# Mutating a nanobody against a bacterial toxin

The target was a cytotoxic translational repressor from a toxin-antitoxin stability system of Enterobacterales: MDYLEFIETTSFSKVRKELMEDDEFQELQNYLLKNHEKGDTLSHTGGCKKIRWNRQGMGKQGGVRVIYYVRLLSGRLYLLLVYPKNAKSDLTGKEKTILKSISQQFL

The starting binder was a nanobody (VHH) of 117 residues: QLQLVESGGGLVQAGGSMRLSCAASGFNEYHVYGWHRQAPGKQRELVAKIYDGRTYYDDSVKGRFTISRDNTKNTVYLQMNSLKVEDTAVYYCAAVKFTWFGYDKYWGQGTQVTVSS

The predicted pose of the binder on its target:
Amino acid sequence: MDYLEFIETTSFSKVRKELMEDDEFQELQNYLLKNHEKGDTLSHTGGCKKIRWNRQGMGKQGGVRVIYYVRLLSGRLYLLLVYPKNAKSDLTGKEKTILKSISQQFL
Amino acid sequence: QLQLVESGGGLVQAGGSMRLSCAASGFNEYHVYGWHRQAPGKQRELVAKIYDGRTYYDDSVKGRFTISRDNTKNTVYLQMNSLKVEDTAVYYCAAVKFTWFGYDKYWGQGTQVTVSS
């Protein structure tokens, strides 16, 4: 599979524009195209995944967390949330319920 | 209490150097910090930003300006070298605090930089 349609939520777009430049965002998309199966599945979210991603060669500095949902039947990857490392602790039950509600809209 | 306070502005001759400081009370290294500037009659524009050691610069200042952060003093700096008359502006420190579904952006009061020929 050499193609996925990447779909950004409004929340994702708003935050990623503050957090990374367009060329860095392209690198993230290329990474996800090849590696989306490697993300950690978030329990109670209807199959949302989380990755930890840094631009290649950056070590731990500048890392981000990306929450996404992949529907292979439609060839789509939904970019739901992005945030800097350590900006957010574990997801609360309410936040997981919101993610589950969002991911269910893609079934 | 979240607060950004700029200092270090003033008058400088073209070709000179100046360092701006921003005391970032209540912020930490996982926020995005930036310097913006607004020249008379122009819109405010991003000059530089820093997140956890990663830096980004507007093309107009690359190679001349350096943004940095001192984690121990919780202070963000903008070192401005080889200053030009077109660098004249009010410079604002900014910080971005991420929320779950977005962010809040905070601004300092601004500090005037005037570059004379």

The site on the target included helical residues from S11 to E24, loop residues from R55 to Q61, the strand residues L81, Y83 and P84, and a stretch of helix and loop from N86 to I102. It offered a mixture of nonpolar, polar and charged side chains.

All structures and outcomes below were computed, and none was measured in an experiment. Residues are numbered sequentially along each chain, without an antibody numbering scheme. Every mutation was in the binder, and each mutant was built from and compared with the current lead, the best design up to that point.

## Mutant 1: Y51F

Y51 lay in CDR2, the second of the nanobody's binding loops. Its contacts were unknown, because the starting design could not be placed reliably on the target. Y51F was flagged for a possible loss of predicted affinity.

The mutant could not be placed reliably either, so the comparison was uncertain and no contact explained it. The starting design was kept.

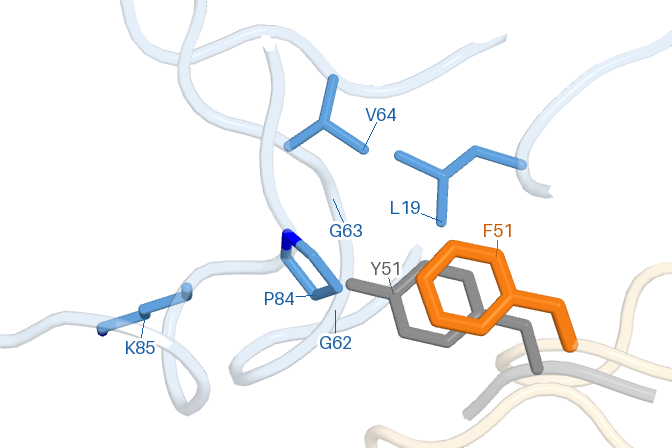
Y51F is shown with the old side chain in gray, the new one in orange and target residues, including L19, V64 and P84, in blue. These views use one predicted model apiece and draw its polar contacts as dashes; the text goes by what most predictions agree on, which may be fewer bonds.

## Mutant 2: Y103L

Y103, in CDR3, likewise had no contacts that could be assigned. With leucine in its place, the binder ended up binding better in the prediction.

The complex now had a defined arrangement, in which L103 rested against target K14, V15 and E18. A compact nonpolar side chain probably suited this helix face, where valine and the carbon stems of lysine and glutamate offered a surface that tyrosine may have been too bulky to fit. This mutant became the current lead.

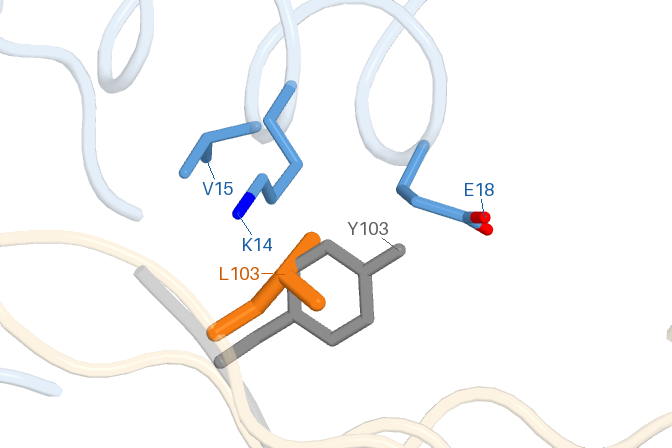
Y103L is shown with target K14, V15 and E18.

## Mutant 3: Y30H

Y30, in CDR1, lay against target Q61 and N86. The Y30H mutant was expected to bind about on par with the current lead.

H30 kept both contacts and added hydrogen bonds to the same residues. Exposed polar groups already bond to water, which may explain why new hydrogen bonds brought no clear benefit. The mutation was not carried forward.

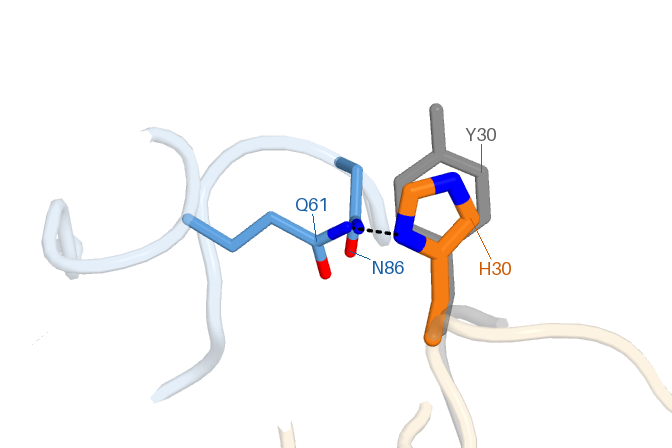
Y30H is shown with target Q61 and N86.

## Mutant 4: Y51F

Y51F was tried again, now in the presence of L103, where Y51 touched target L19 and M58. With this mutation, the modelled complex seemed far more loosely bound.

The binder no longer had a dependable placement. Phenylalanine lacks only the hydroxyl of tyrosine, so that group appeared to matter, although the current lead's contacts did not show why. Y51 was retained.

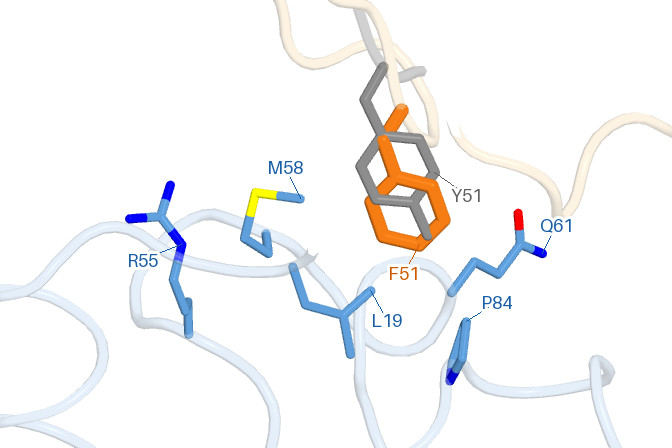
Y51F is shown with target L19, R55, M58, Q61 and P84.

## Mutant 5: D52L

D52, in CDR2, contacted target M58 and Q61 and formed a hydrogen bond to the backbone of target G59. Next to the current lead, the D52L mutant was predicted to bind the target better.

L52 still contacted M58 and Q61, but the bond to G59 disappeared, as did one from the backbone of binder E29 to target Q61. Nonpolar contact with the methionine, without the cost of partly burying a charge, plausibly outweighed these losses. D52L joined Y103L in the current lead.

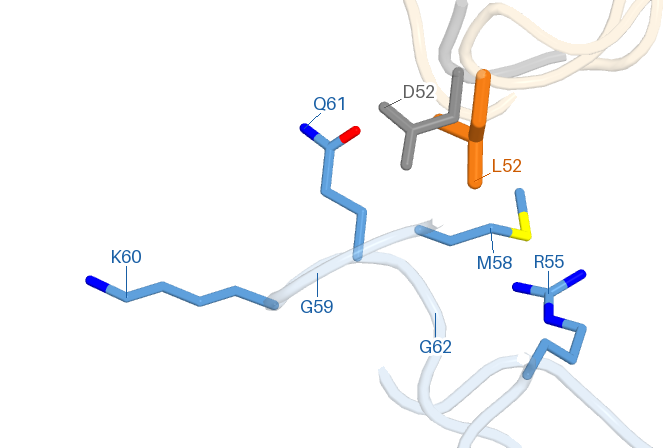
D52L is shown beside the target loop containing M58, G59 and Q61.

## Mutant 6: F98V

F98, in CDR3, sat among target V15, E18, L19 and P84, bridging a helix and a strand. On this prediction, F98V would make binding much weaker.

No reliable arrangement of the complex remained. The short, branched valine probably could not fill the space occupied by the ring, and F98 was kept.

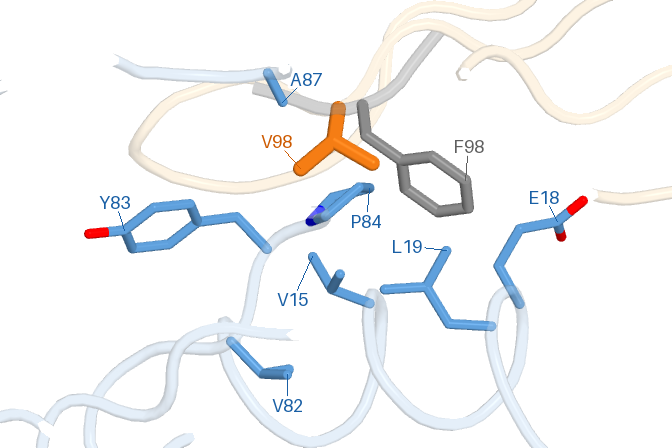
F98V is shown with target residues including V15, E18, L19 and P84.

## Mutant 7: Y30Q+F101M

Y30 touched target Q61 and N86, while F101, in CDR3, made a hydrogen bond through its backbone to target S11. Y30Q+F101M was flagged for a possible gain in predicted affinity.

Q30 touched N86 and hydrogen-bonded to it, giving up Q61. M101 preserved the bond to S11 and reached target I98, while binder W100 lost a hydrogen bond to target E95. The flexible methionine may have fitted the nonpolar surface better, but neither mutation was tested alone, so the credit could not be assigned. Both entered the current lead.

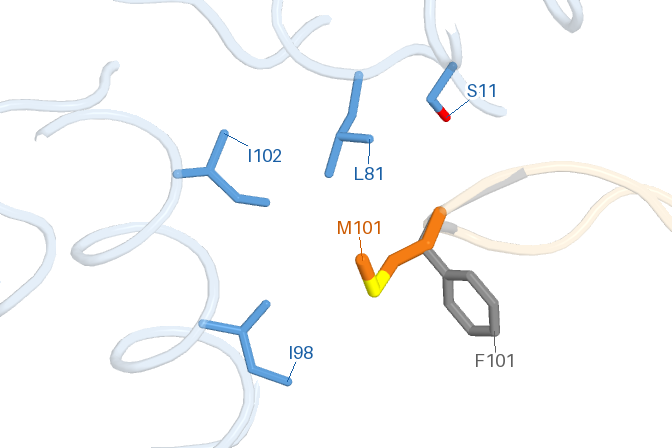
F101M is shown with target S11, L81, I98 and I102.

## Mutant 8: E29S

E29, in CDR1, only grazed target Q61. After E29S, the binder's predicted affinity ended up about where it had been.

S29 made no persistent contact with the target, suggesting a peripheral position that contributed little with either side chain. The mutation was not adopted.

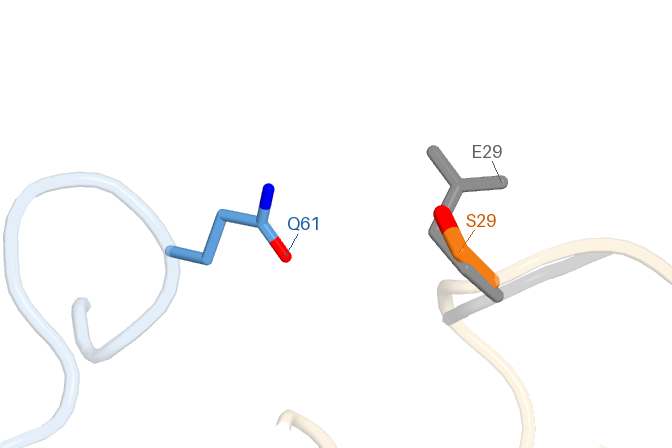
E29S is shown with target Q61.

## Mutant 9: G102H

G102, in CDR3, made marginal contact with target S11 and V15. The G102H mutant was expected to show weaker binding than the current lead.

H102 merely brushed V15, so its added bulk gained no useful contact. Glycine may have allowed a loop shape that histidine disfavored, though the contacts alone did not settle this. G102 stayed.

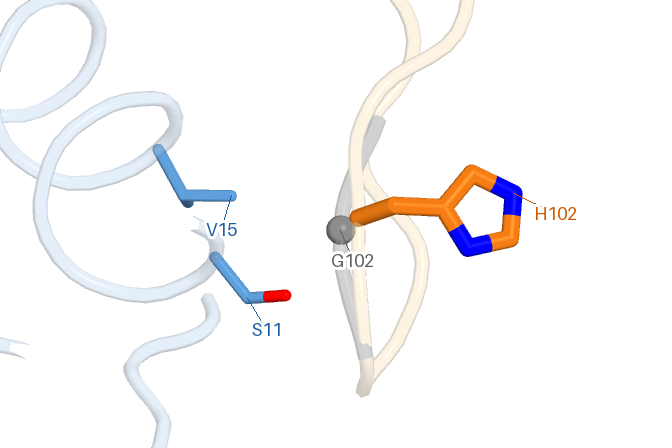
G102H is shown with target S11 and V15.

## Mutant 10: R54T+W100N

R54, in CDR2, formed a salt bridge with target E24, hydrogen-bonded to the backbone of Q56 and lay along M58. W100, in CDR3, nestled among target L81, Y83, K88, L91, E95, I98 and L99. With R54T+W100N, the computed complex seemed far more loosely bound.

T54 only skimmed M58, and N100 retained just K88. Binder K49 lost its salt bridge to target E18, and binder Y51 lost a hydrogen bond that it made to target R55 in the current lead. New contacts from binder V96 to target E18, and from binder M101 to target L81 and E95, evidently did not compensate. Either the lost charge pairing or the vacated nonpolar pocket could have caused the decline, and neither mutation was kept.

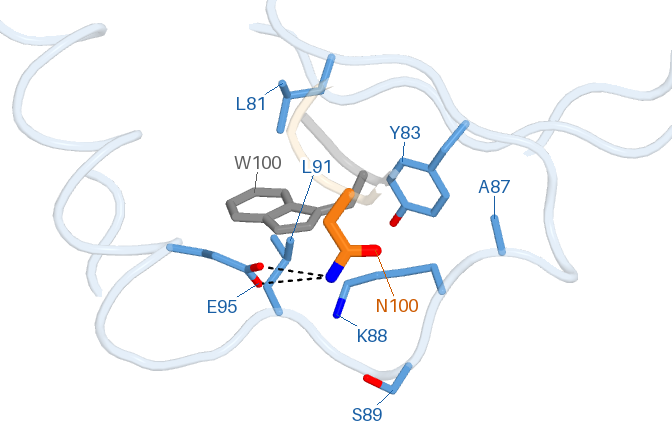
W100N is shown with target residues including L81, Y83, K88, L91 and E95.

## Mutant 11: L52H+R54M

L52 rested against target M58 and Q61, and R54 engaged target E24, Q56 and M58. Compared with the current lead, the L52H+R54M mutant was predicted to bind far worse.

H52 kept the same partners as leucine. M54 still touched M58 but made neither the salt bridge nor the backbone hydrogen bond. This pointed to the value of the arginine's charged tip, although a penalty from the more polar histidine could not be excluded. The pair was dropped.

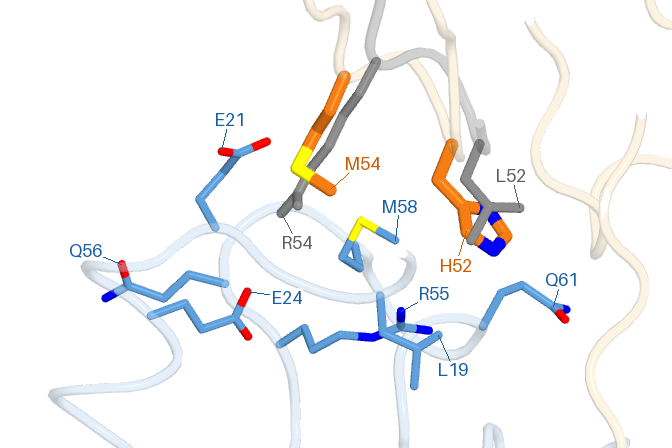
L52H+R54M is shown with target residues including E24, Q56, M58 and Q61.

## Mutant 12: Y51H+T99S

Y51 leaned against target L19 and R55 and hydrogen-bonded to the latter. T99, in CDR3, lightly contacted target Y83 and A87. On this prediction, Y51H+T99S would weaken binding greatly.

S99 made the same faint contacts as threonine. H51 kept the hydrogen bond but lost the close fit against L19 and R55. Binder K49 switched its salt bridge from target E18 to E21, and binder R54 pressed against target E24 while approaching the like charge of target R55.

Taken with Y51F, this suggested that position 51 needed both the large ring and the hydroxyl of tyrosine, though T99S was never tested separately. Neither mutation was retained.

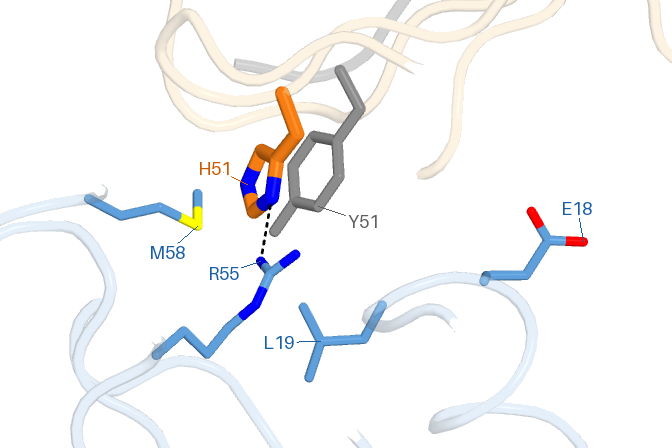
Y51H is shown with target E18, L19, R55 and M58.

## Mutant 13: F98L

F98 still contacted target V15, E18, L19 and P84. F98L was flagged for a possible large loss of predicted affinity.

L98 no longer reached V15, although it kept the other partners. Binder M101 also lost contact with target I98, and binder L103 with target E18. Since valine and leucine both fared poorly, nonpolar character alone seemed insufficient. The broad ring probably filled the site and braced the rest of CDR3, and it was retained.

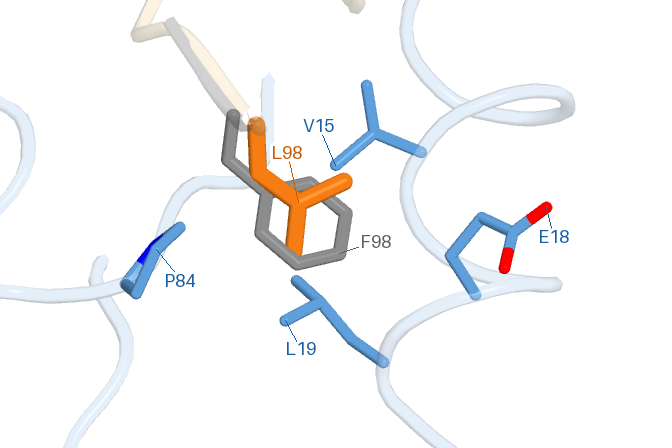
F98L is shown with target V15, E18, L19 and P84.

## Mutant 14: T99D+W100R

T99 brushed target Y83 and A87, while W100 occupied the pocket lined by target L81, Y83, L91, I98 and L99, along with K88 and E95. After T99D+W100R, the binder ended up binding worse in the model.

R100 formed a salt bridge with E95 and still touched Y83, K88 and L91, but it lost L81, I98 and L99. Each new charge also met a like one, R100 near target K88 and D99 near target E95. Repulsion and lost nonpolar contact probably outweighed the salt bridge. The pair was set aside.

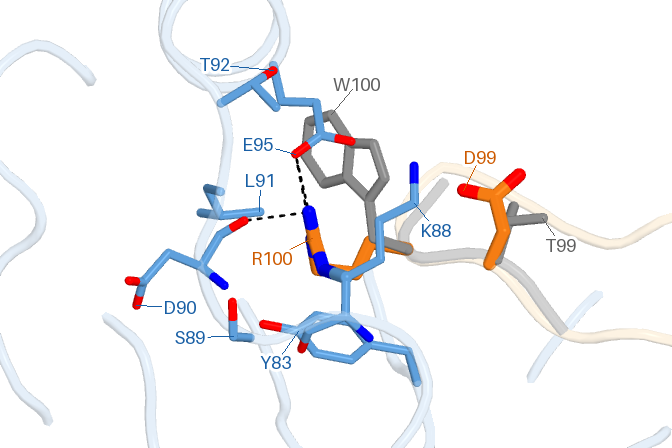
T99D+W100R is shown with target residues including Y83, K88, L91 and E95.

## Mutant 15: L52D

L52, which touched target M58 and Q61, was returned to the starting aspartate. The L52D mutant was expected to bind more weakly than the current lead.

D52 touched the same residues, so the difference presumably lay in the nature of the contact. As in mutant 5, leucine seemed a better neighbor for methionine than a carboxylate was. L52 stayed.

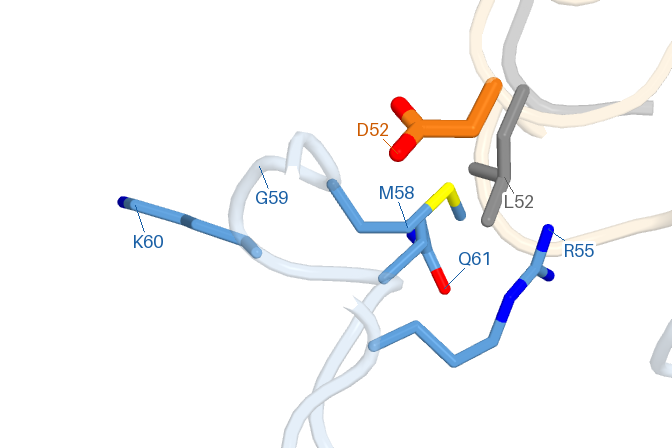
L52D is shown with target R55, M58, G59, K60 and Q61.

## Mutant 16: W100L

W100, which spanned its pocket from target L81 and Y83 to I98 and L99, was replaced on its own. With W100L, the predicted complex seemed more loosely bound.

L100 kept target L81, Y83, L91 and E95 but lost K88, I98 and L99, while binder M101 gained contact with L81. Like asparagine and arginine, leucine did not reach I98 or L99, suggesting that the pocket called for a large ring system as well as nonpolar character. W100 was kept.

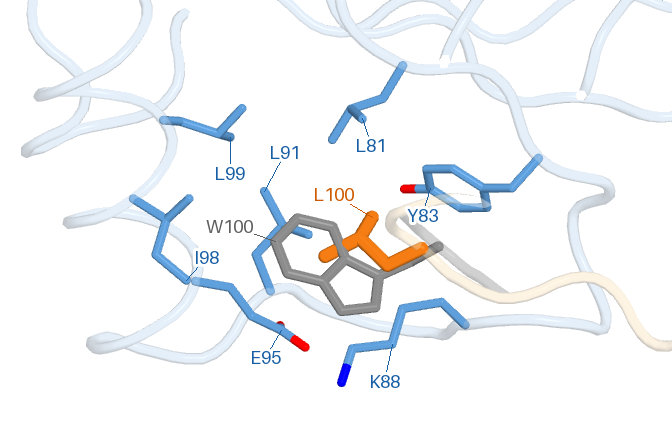
W100L is shown with target L81, Y83, K88, L91, E95, I98 and L99.

## The final design: Y30Q+D52L+F101M+Y103L

The best design overall was mutant 7: QLQLVESGGGLVQAGGSMRLSCAASGFNEQHVYGWHRQAPGKQRELVAKIYLGRTYYDDSVKGRFTISRDNTKNTVYLQMNSLKVEDTAVYYCAAVKFTWMGLDKYWGQGTQVTVSS

It was predicted to bind far better than the starting nanobody, although confidence in its modelled interface was only moderate.

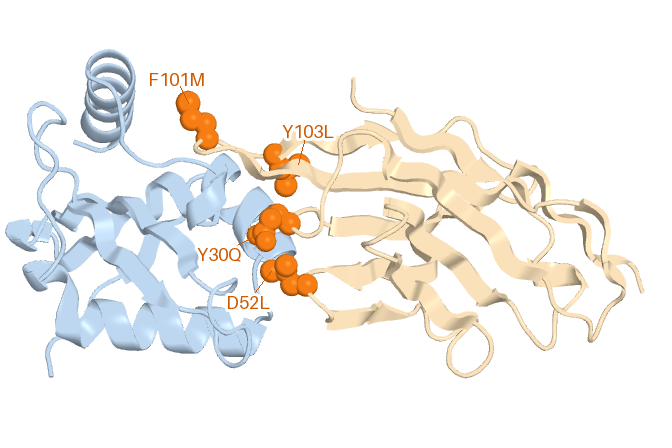
The whole final complex is shown with the target in pale blue, the binder in pale orange and the side chains that differ from the start as orange spheres.

## What the predictions favored

In CDR3, the predictions favored large aromatic side chains: F98 between target V15, L19 and P84, and W100 in the pocket running from target L81 to L99. Beside them, leucine was preferred to tyrosine at position 103, against the target helix bearing K14, V15 and E18, and glycine was preferred to histidine at 102.

In CDR2, they favored tyrosine at 51 against target L19 and R55, and nonpolar leucine at 52 beside target M58. Arginine at 54, paired with target E24, also appeared valuable, although it was changed only in double mutants. Binder K49 paired with target E18 but was never varied. Binder Q30 and M101 helped as a pair, whereas the single mutations in CDR1 made little difference.

The changes to avoid, on these predictions, were shrinking the aromatic residues at 98 and 100, removing the hydroxyl at 51 and placing aspartate at 52. The double mutants also argued against giving up the positive charge at 54 and against introducing charges at 99 and 100, where the target presented like charges of its own.